# Tuning a minibinder against a SnoaL-like enzyme

The target is a putative SnoaL-like aldol condensation-catalyzing enzyme from Actinomycetes, possibly just one domain of it: MTSNPPTEKNRQLVLEAVSRFGAGDIAGFTELLGENFVSHNPRVAHDPTAQSGRQAFAEYLSGPGSAHLRDATVTAEHLLADGDLVAVHTHVATPQGDLATVDLFRIDSDLIIEHWDVVQPVPAEILHPHGMF

The starting binder has 86 residues: PGFPMSPANEDLYDRLYDAAVRVLDELEERGIRDEEDERDYALLERLRDRLEAAESEADFSEIAEDLVAEPVSGSEGREEFALAFV

The site spans the target's R43, a stretch from P64 to R70, the P95–Q96 loop, and L99, V119 and P121. The binder's helix 1 meets R43 and P64, helix 3 lies along A67, H68 and R70, and helix 4 reaches from Q96 toward P121. Nothing here was tested at the bench: structures and binding outcomes all come from a model.

Every swap is in the binder, and each trial is compared with the running best, initially the starting design.

## Helix 3 and the edges of the site

What happens with Y41R, V72P and S75I? The variant is predicted to bind much worse, and the model cannot place it confidently. Y41 in helix 2 and V72 in a loop had no steady contacts, while S75 in helix 4 only grazed the target's A124, so lost contacts explain little.

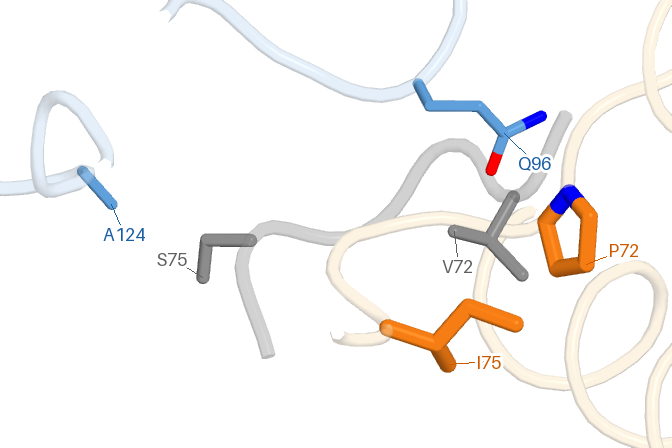
S75I and V72P laid onto the earlier pose near Q96 and A124, with old side chains gray, new ones orange and target residues blue. Each close-up shows one of several predicted models, with close polar atoms joined by dashes; a bond that most other predictions lack is treated as absent in the text.

What about E65K alone, in helix 3? Predicted binding is much worse, with no reliable pose. E65 formed a salt bridge with the target's R70, and lysine probably turns that attraction into repulsion.

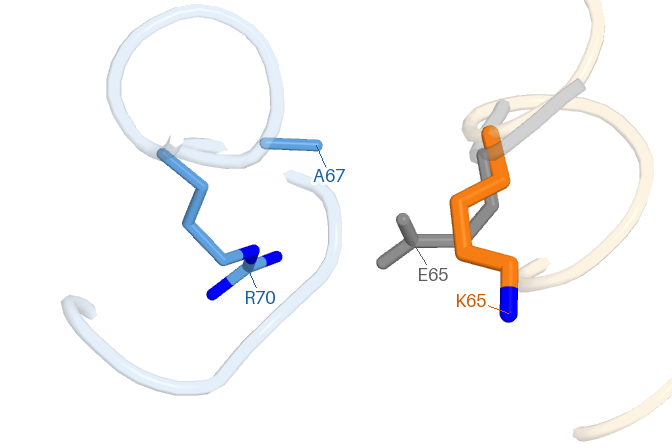
E65K beside the target's A67 and R70.

How do N9S and L67V fare? The pair is predicted to bind worse, and its placement is uncertain. N9 in helix 1 rested on the target's P64, and L67 in helix 3 made a backbone hydrogen bond to Q96. Serine has less reach and valine suits helices less well, so either could matter.

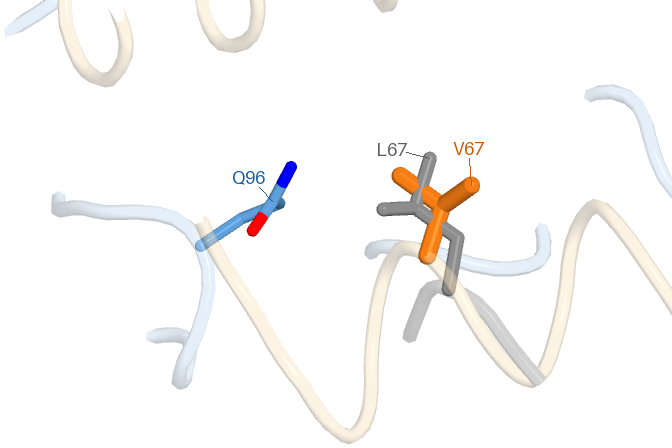
L67V near the target's Q96.

What does A64R do in helix 3? It is predicted to bind much worse, without a dependable pose. The alanine just brushed the target's P64. A long, positive arginine may be hard to accommodate there, on a surface that also carries R70.

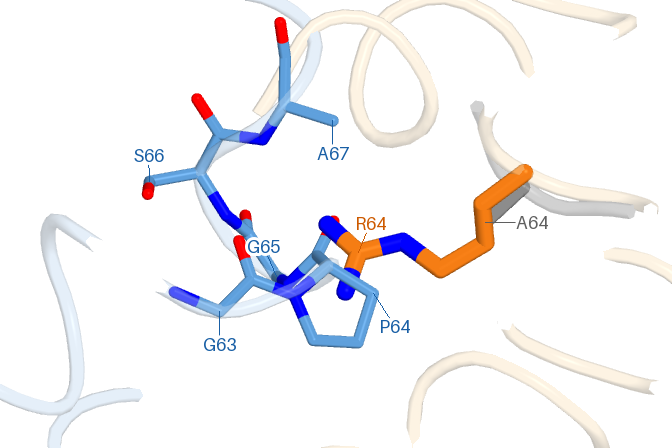
A64R laid onto the earlier pose, beside the target's G63 through A67.

And D11A, R15W and L67Y together? Modelled binding is much worse, and no convincing pose emerges. In helix 1, D11 formed a salt bridge with the target's R43, and R15 leaned on that arginine despite the like charge. Losing the bridge may hurt, but so may two bulky rings, one replacing L67 near the target's Q96.

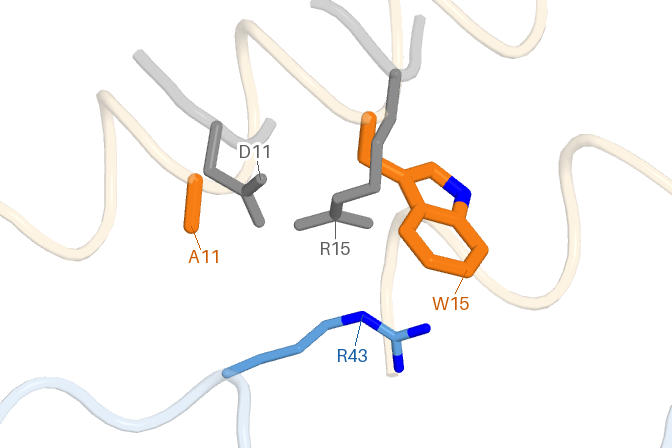
R15W and D11A around the target's R43.

What comes of V68A in helix 3? This design is predicted to bind better and becomes the running best. Valine touched the target's A67 and H68, whereas alanine touches only A67. The binder's S61 also picks up the target's P64 as N9 lets go. A smaller, helix-friendly residue may let helix 3 sit more comfortably.

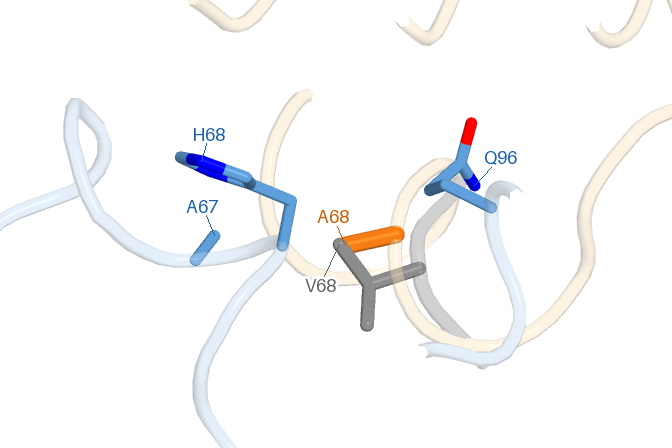
V68A with the target's A67, H68 and Q96.

## Helix 4 and the loop before it

How does the design respond to E70D and A82L? It is predicted to bind much better, and both swaps carry forward. Loop position 70 makes no steady contact either way. In helix 4, A82 reached only the target's P121, while leucine adds Q96, G97 and L99. The binder's N9 regains the target's P64, and E65 settles against A67 and R70. Leucine filling a partly hydrophobic hollow is a plausible explanation, though the swaps are not tested apart.

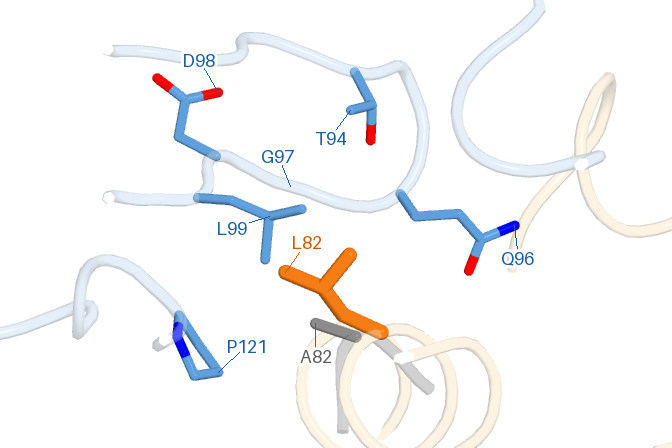
A82L among the target's T94, Q96, G97, D98, L99 and P121.

What follows from F60N and F85Y? Much worse binding is predicted. Asparagine in helix 3 loses F60's hold on the target's P64. In helix 4, tyrosine keeps the target's H68 but trades Q96 for G65. The binder's E65 and V86 also lose some packing. Both swaps add polarity where nonpolar rings seem to fit.

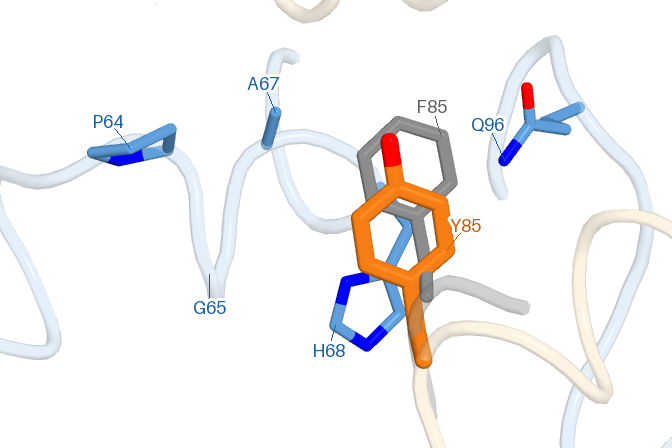
F85Y near the target's P64, G65, A67, H68 and Q96.

What about A68V with V72P? The variant is predicted to bind much worse. Valine regains the target's H68 and adds a backbone hydrogen bond to Q96, but the binder's S61 and E65 lose packing, consistent with a displaced helix 3. P72 makes no steady contact, though its rigidity could distort the loop.

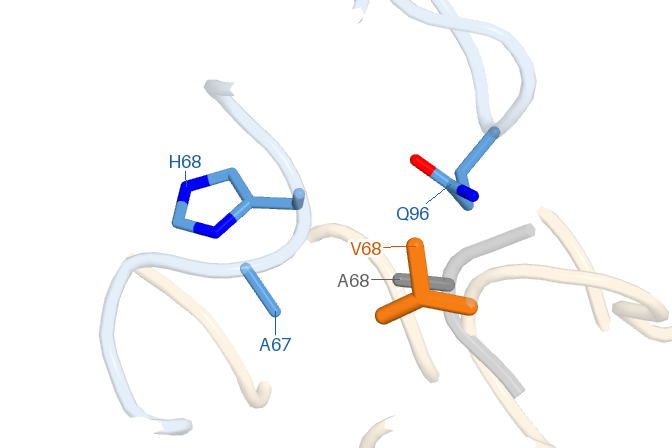
A68V facing the target's A67, H68 and Q96.

How do R15E, L82I and F85Y turn out? Predicted binding is much worse, and the pose is unresolved. Glutamate should complement the target's R43 better than R15 did, but the trial also alters L82, which lay across Q96, G97, L99 and P121, and F85, which met H68 and Q96. Isoleucine's branching or tyrosine's hydroxyl could mask any benefit.

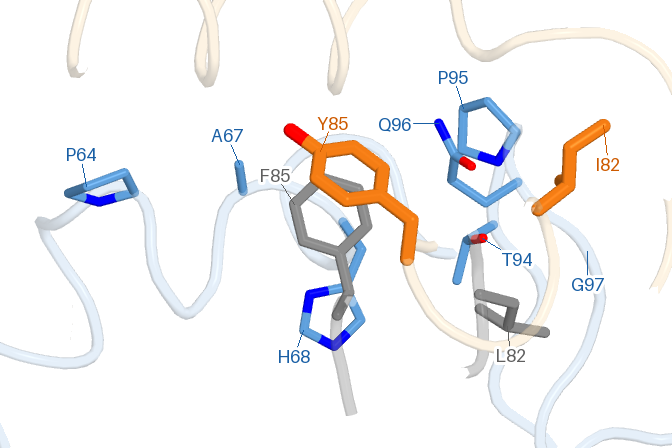
L82I and F85Y laid onto the earlier pose, near the target's P64, A67, H68 and T94 through G97.

What is the effect of E76R in helix 4? It is predicted to bind worse. Neither residue steadily touches the target, so contacts give no explanation. Added positive charge may be unwelcome even at a distance.

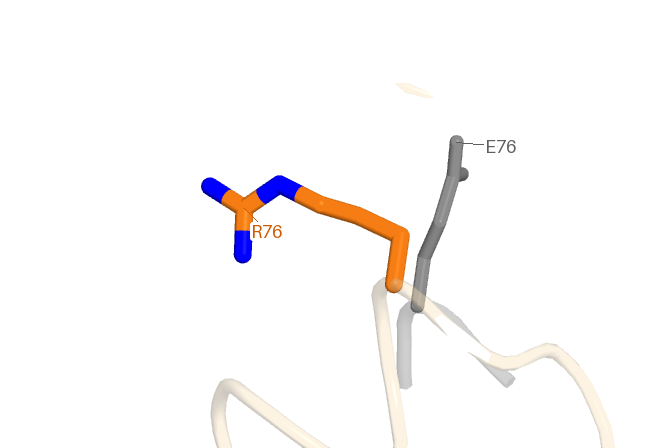
E76R, with no target residue close enough to draw.

Where do Y41L, L47F and F81L lead? The trio is predicted to bind better and joins the running best. Positions 41 and 47 in helix 2 stay off the target, and position 81 in helix 4 still only skims its Q96. Nearby, R78 trades a hydrogen bond to the target's P95 backbone for packing on Q96, L82 exchanges P121 for H68, and F85 leaves Q96. Repacking within the binder may be responsible, but no single swap can be credited.

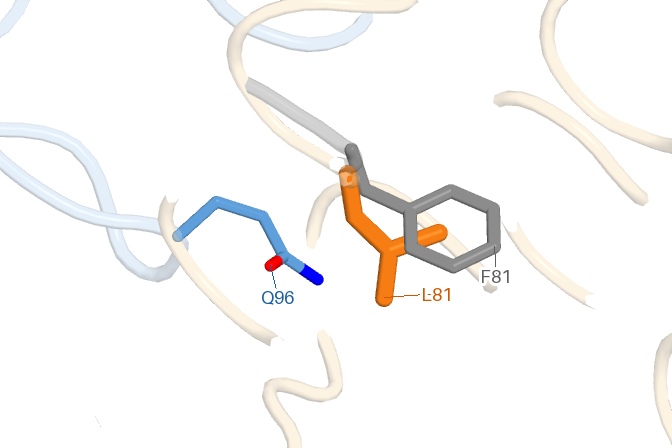
F81L next to the target's Q96.

## Charges around the interface

What do E65A and L83R bring? Together they are predicted to bind much worse. Alanine gives up the salt bridge to the target's R70 and most of the contact with A67. Arginine in helix 4 still lies on the target's P121, but puts a charge against a nonpolar ring. The result agrees with E65K in suggesting that the glutamate matters.

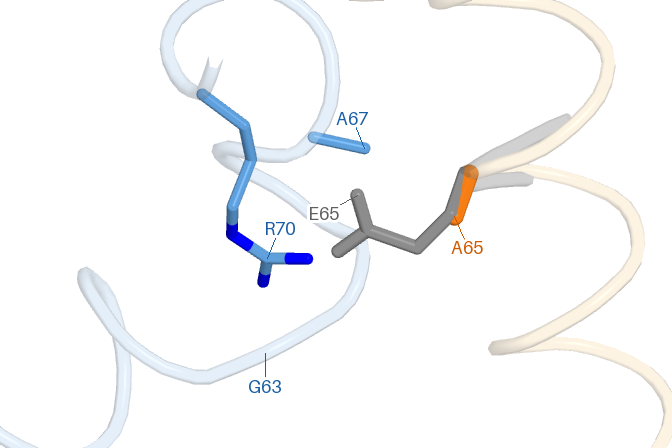
E65A near the target's G63, A67 and R70.

How about E79K and F85L, both in helix 4? Modelled binding is much worse. Lysine loses E79's light touch on the target's Q96 and P121, and leucine keeps H68 but drops F85's contact with A67. The binder's F60 also leaves the target's P64, while L12 gains G65. The reversed charge, the missing ring or both could be the cause.

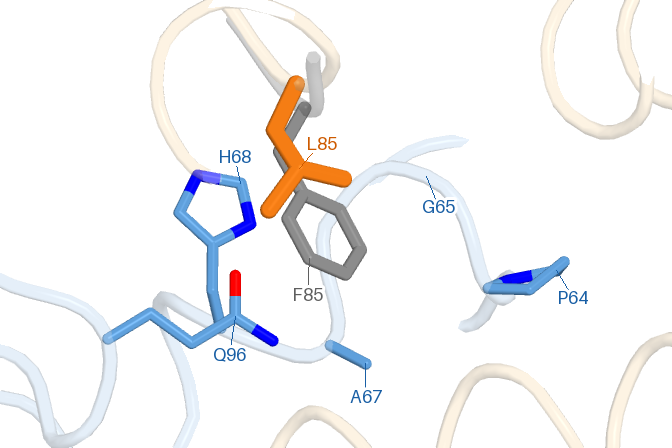
F85L with the target's P64, G65, A67, H68 and Q96.

And R78E with L82E? This pair is predicted to bind much worse. Position 78 largely releases the target's Q96. E82 loses H68 and Q96, though it reaches P121 and hydrogen bonds to the backbone of D98. That bond may not repay the cost of tucking a carboxylate against the target's L99, near its acidic D98.

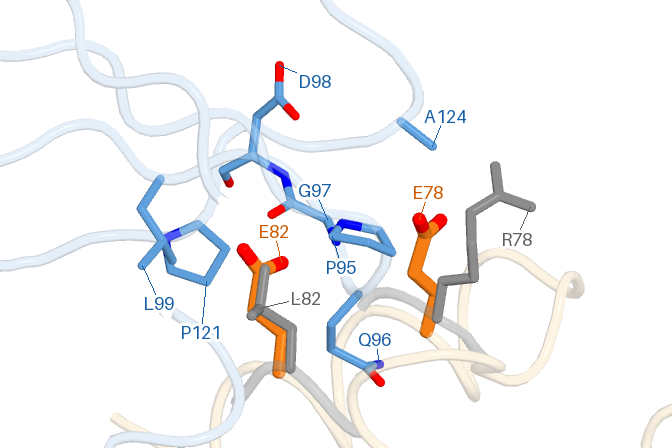
L82E and R78E among the target's P95 through L99, P121 and A124.

## Around the target's P95 and Q96

What happens with A69L in helix 3? The swap is predicted to bind worse. Alanine lightly touched the target's D71 and P95, while leucine presses on D71. A greasy side chain probably makes a poor neighbor for a carboxylate that prefers water.

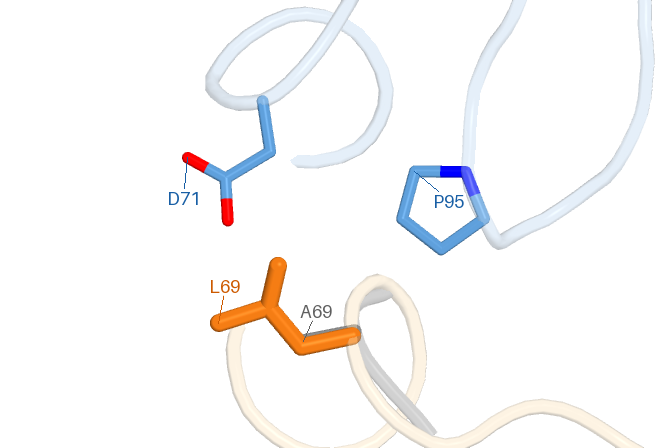
A69L beside the target's D71 and P95.

How do L81I and L83M fare in helix 4? Better binding is predicted, making this the running best. Isoleucine turns a glancing touch on the target's Q96 into real packing, and methionine keeps P121. The binder's D70 and V72 also gain backbone hydrogen bonds to Q96, suggesting that the pair helps seat the loop.

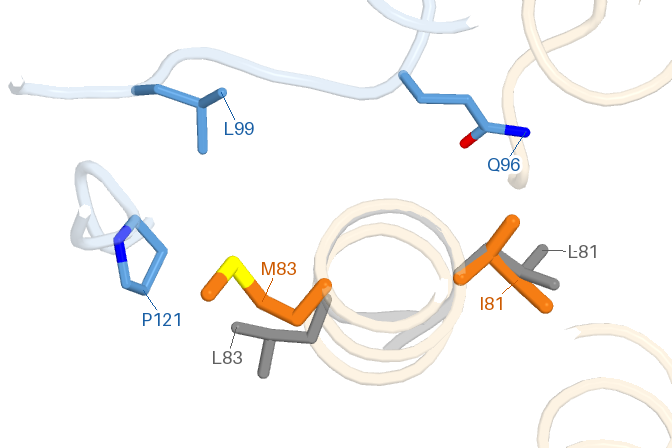
L83M and L81I with the target's Q96, L99 and P121.

What results from L67V and L82F? The variant is predicted to bind worse. V67 keeps the backbone hydrogen bond to the target's Q96, and phenylalanine trades H68 for D98. The binder's A68 gains a hydrogen bond to Q96, but D70 and V72 lose theirs. The larger ring may shift the fit, though L67V also appeared in an earlier setback.

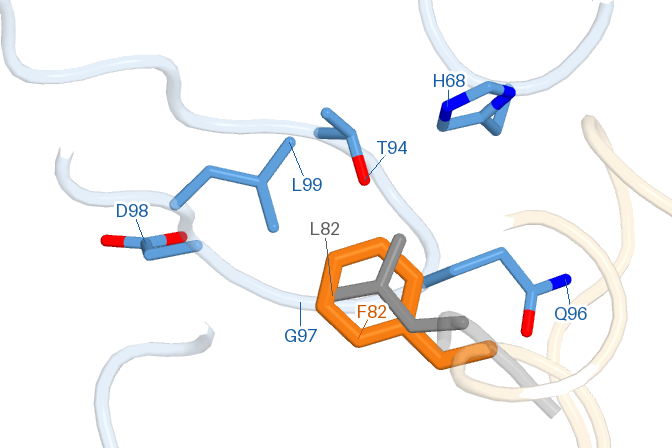
L82F among the target's H68, T94 and Q96 through L99.

## What this target wants

The overall best design is: PGFPMSPANEDLYDRLYDAAVRVLDELEERGIRDEEDERDLALLERFRDRLEAAESEADFSEIAEDLAADPVSGSEGREEILMAFV

It carries Y41L, L47F, V68A, E70D, F81I, A82L and L83M. It is predicted to bind much better than the start, with a confidently modelled interface.

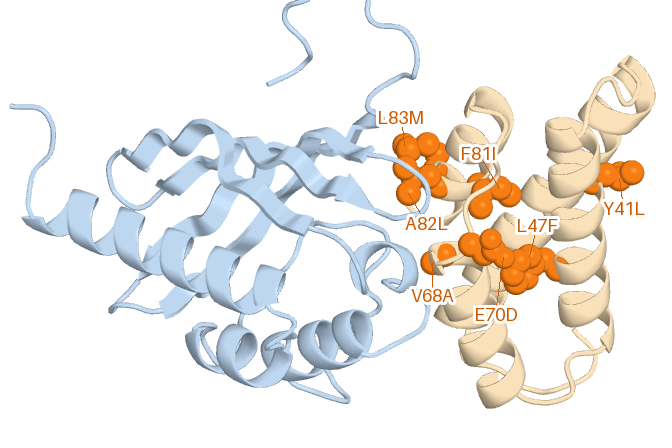
The final complex, with the target pale blue, the binder pale orange and side chains that differ from the start as orange spheres.

The predictions favor a binder that surrounds the target's Q96, with backbone hydrogen bonds from positions 67, 70 and 72 and packing from P71, R78 and I81. They favor nonpolar side chains along helix 4: leucine at 82 against the target's H68, G97 and L99, methionine at 83 on P121, and phenylalanine at 85 on A67 and H68. The binder's F60 covers the target's P64, and V86 meets L99 and V119. Many of these preferences come from combined swaps and remain tentative.

Single swaps give firmer guidance: the predictions favor glutamate at 65, facing the target's R70, and small residues at 64, 68 and 69. D11 supplies another salt bridge, to the target's R43, though it is never tested alone. Avoid added bulk along that face of helix 3, positive charge at 64, 65 or 76, and probably proline at 72 or charges at 82 and 83.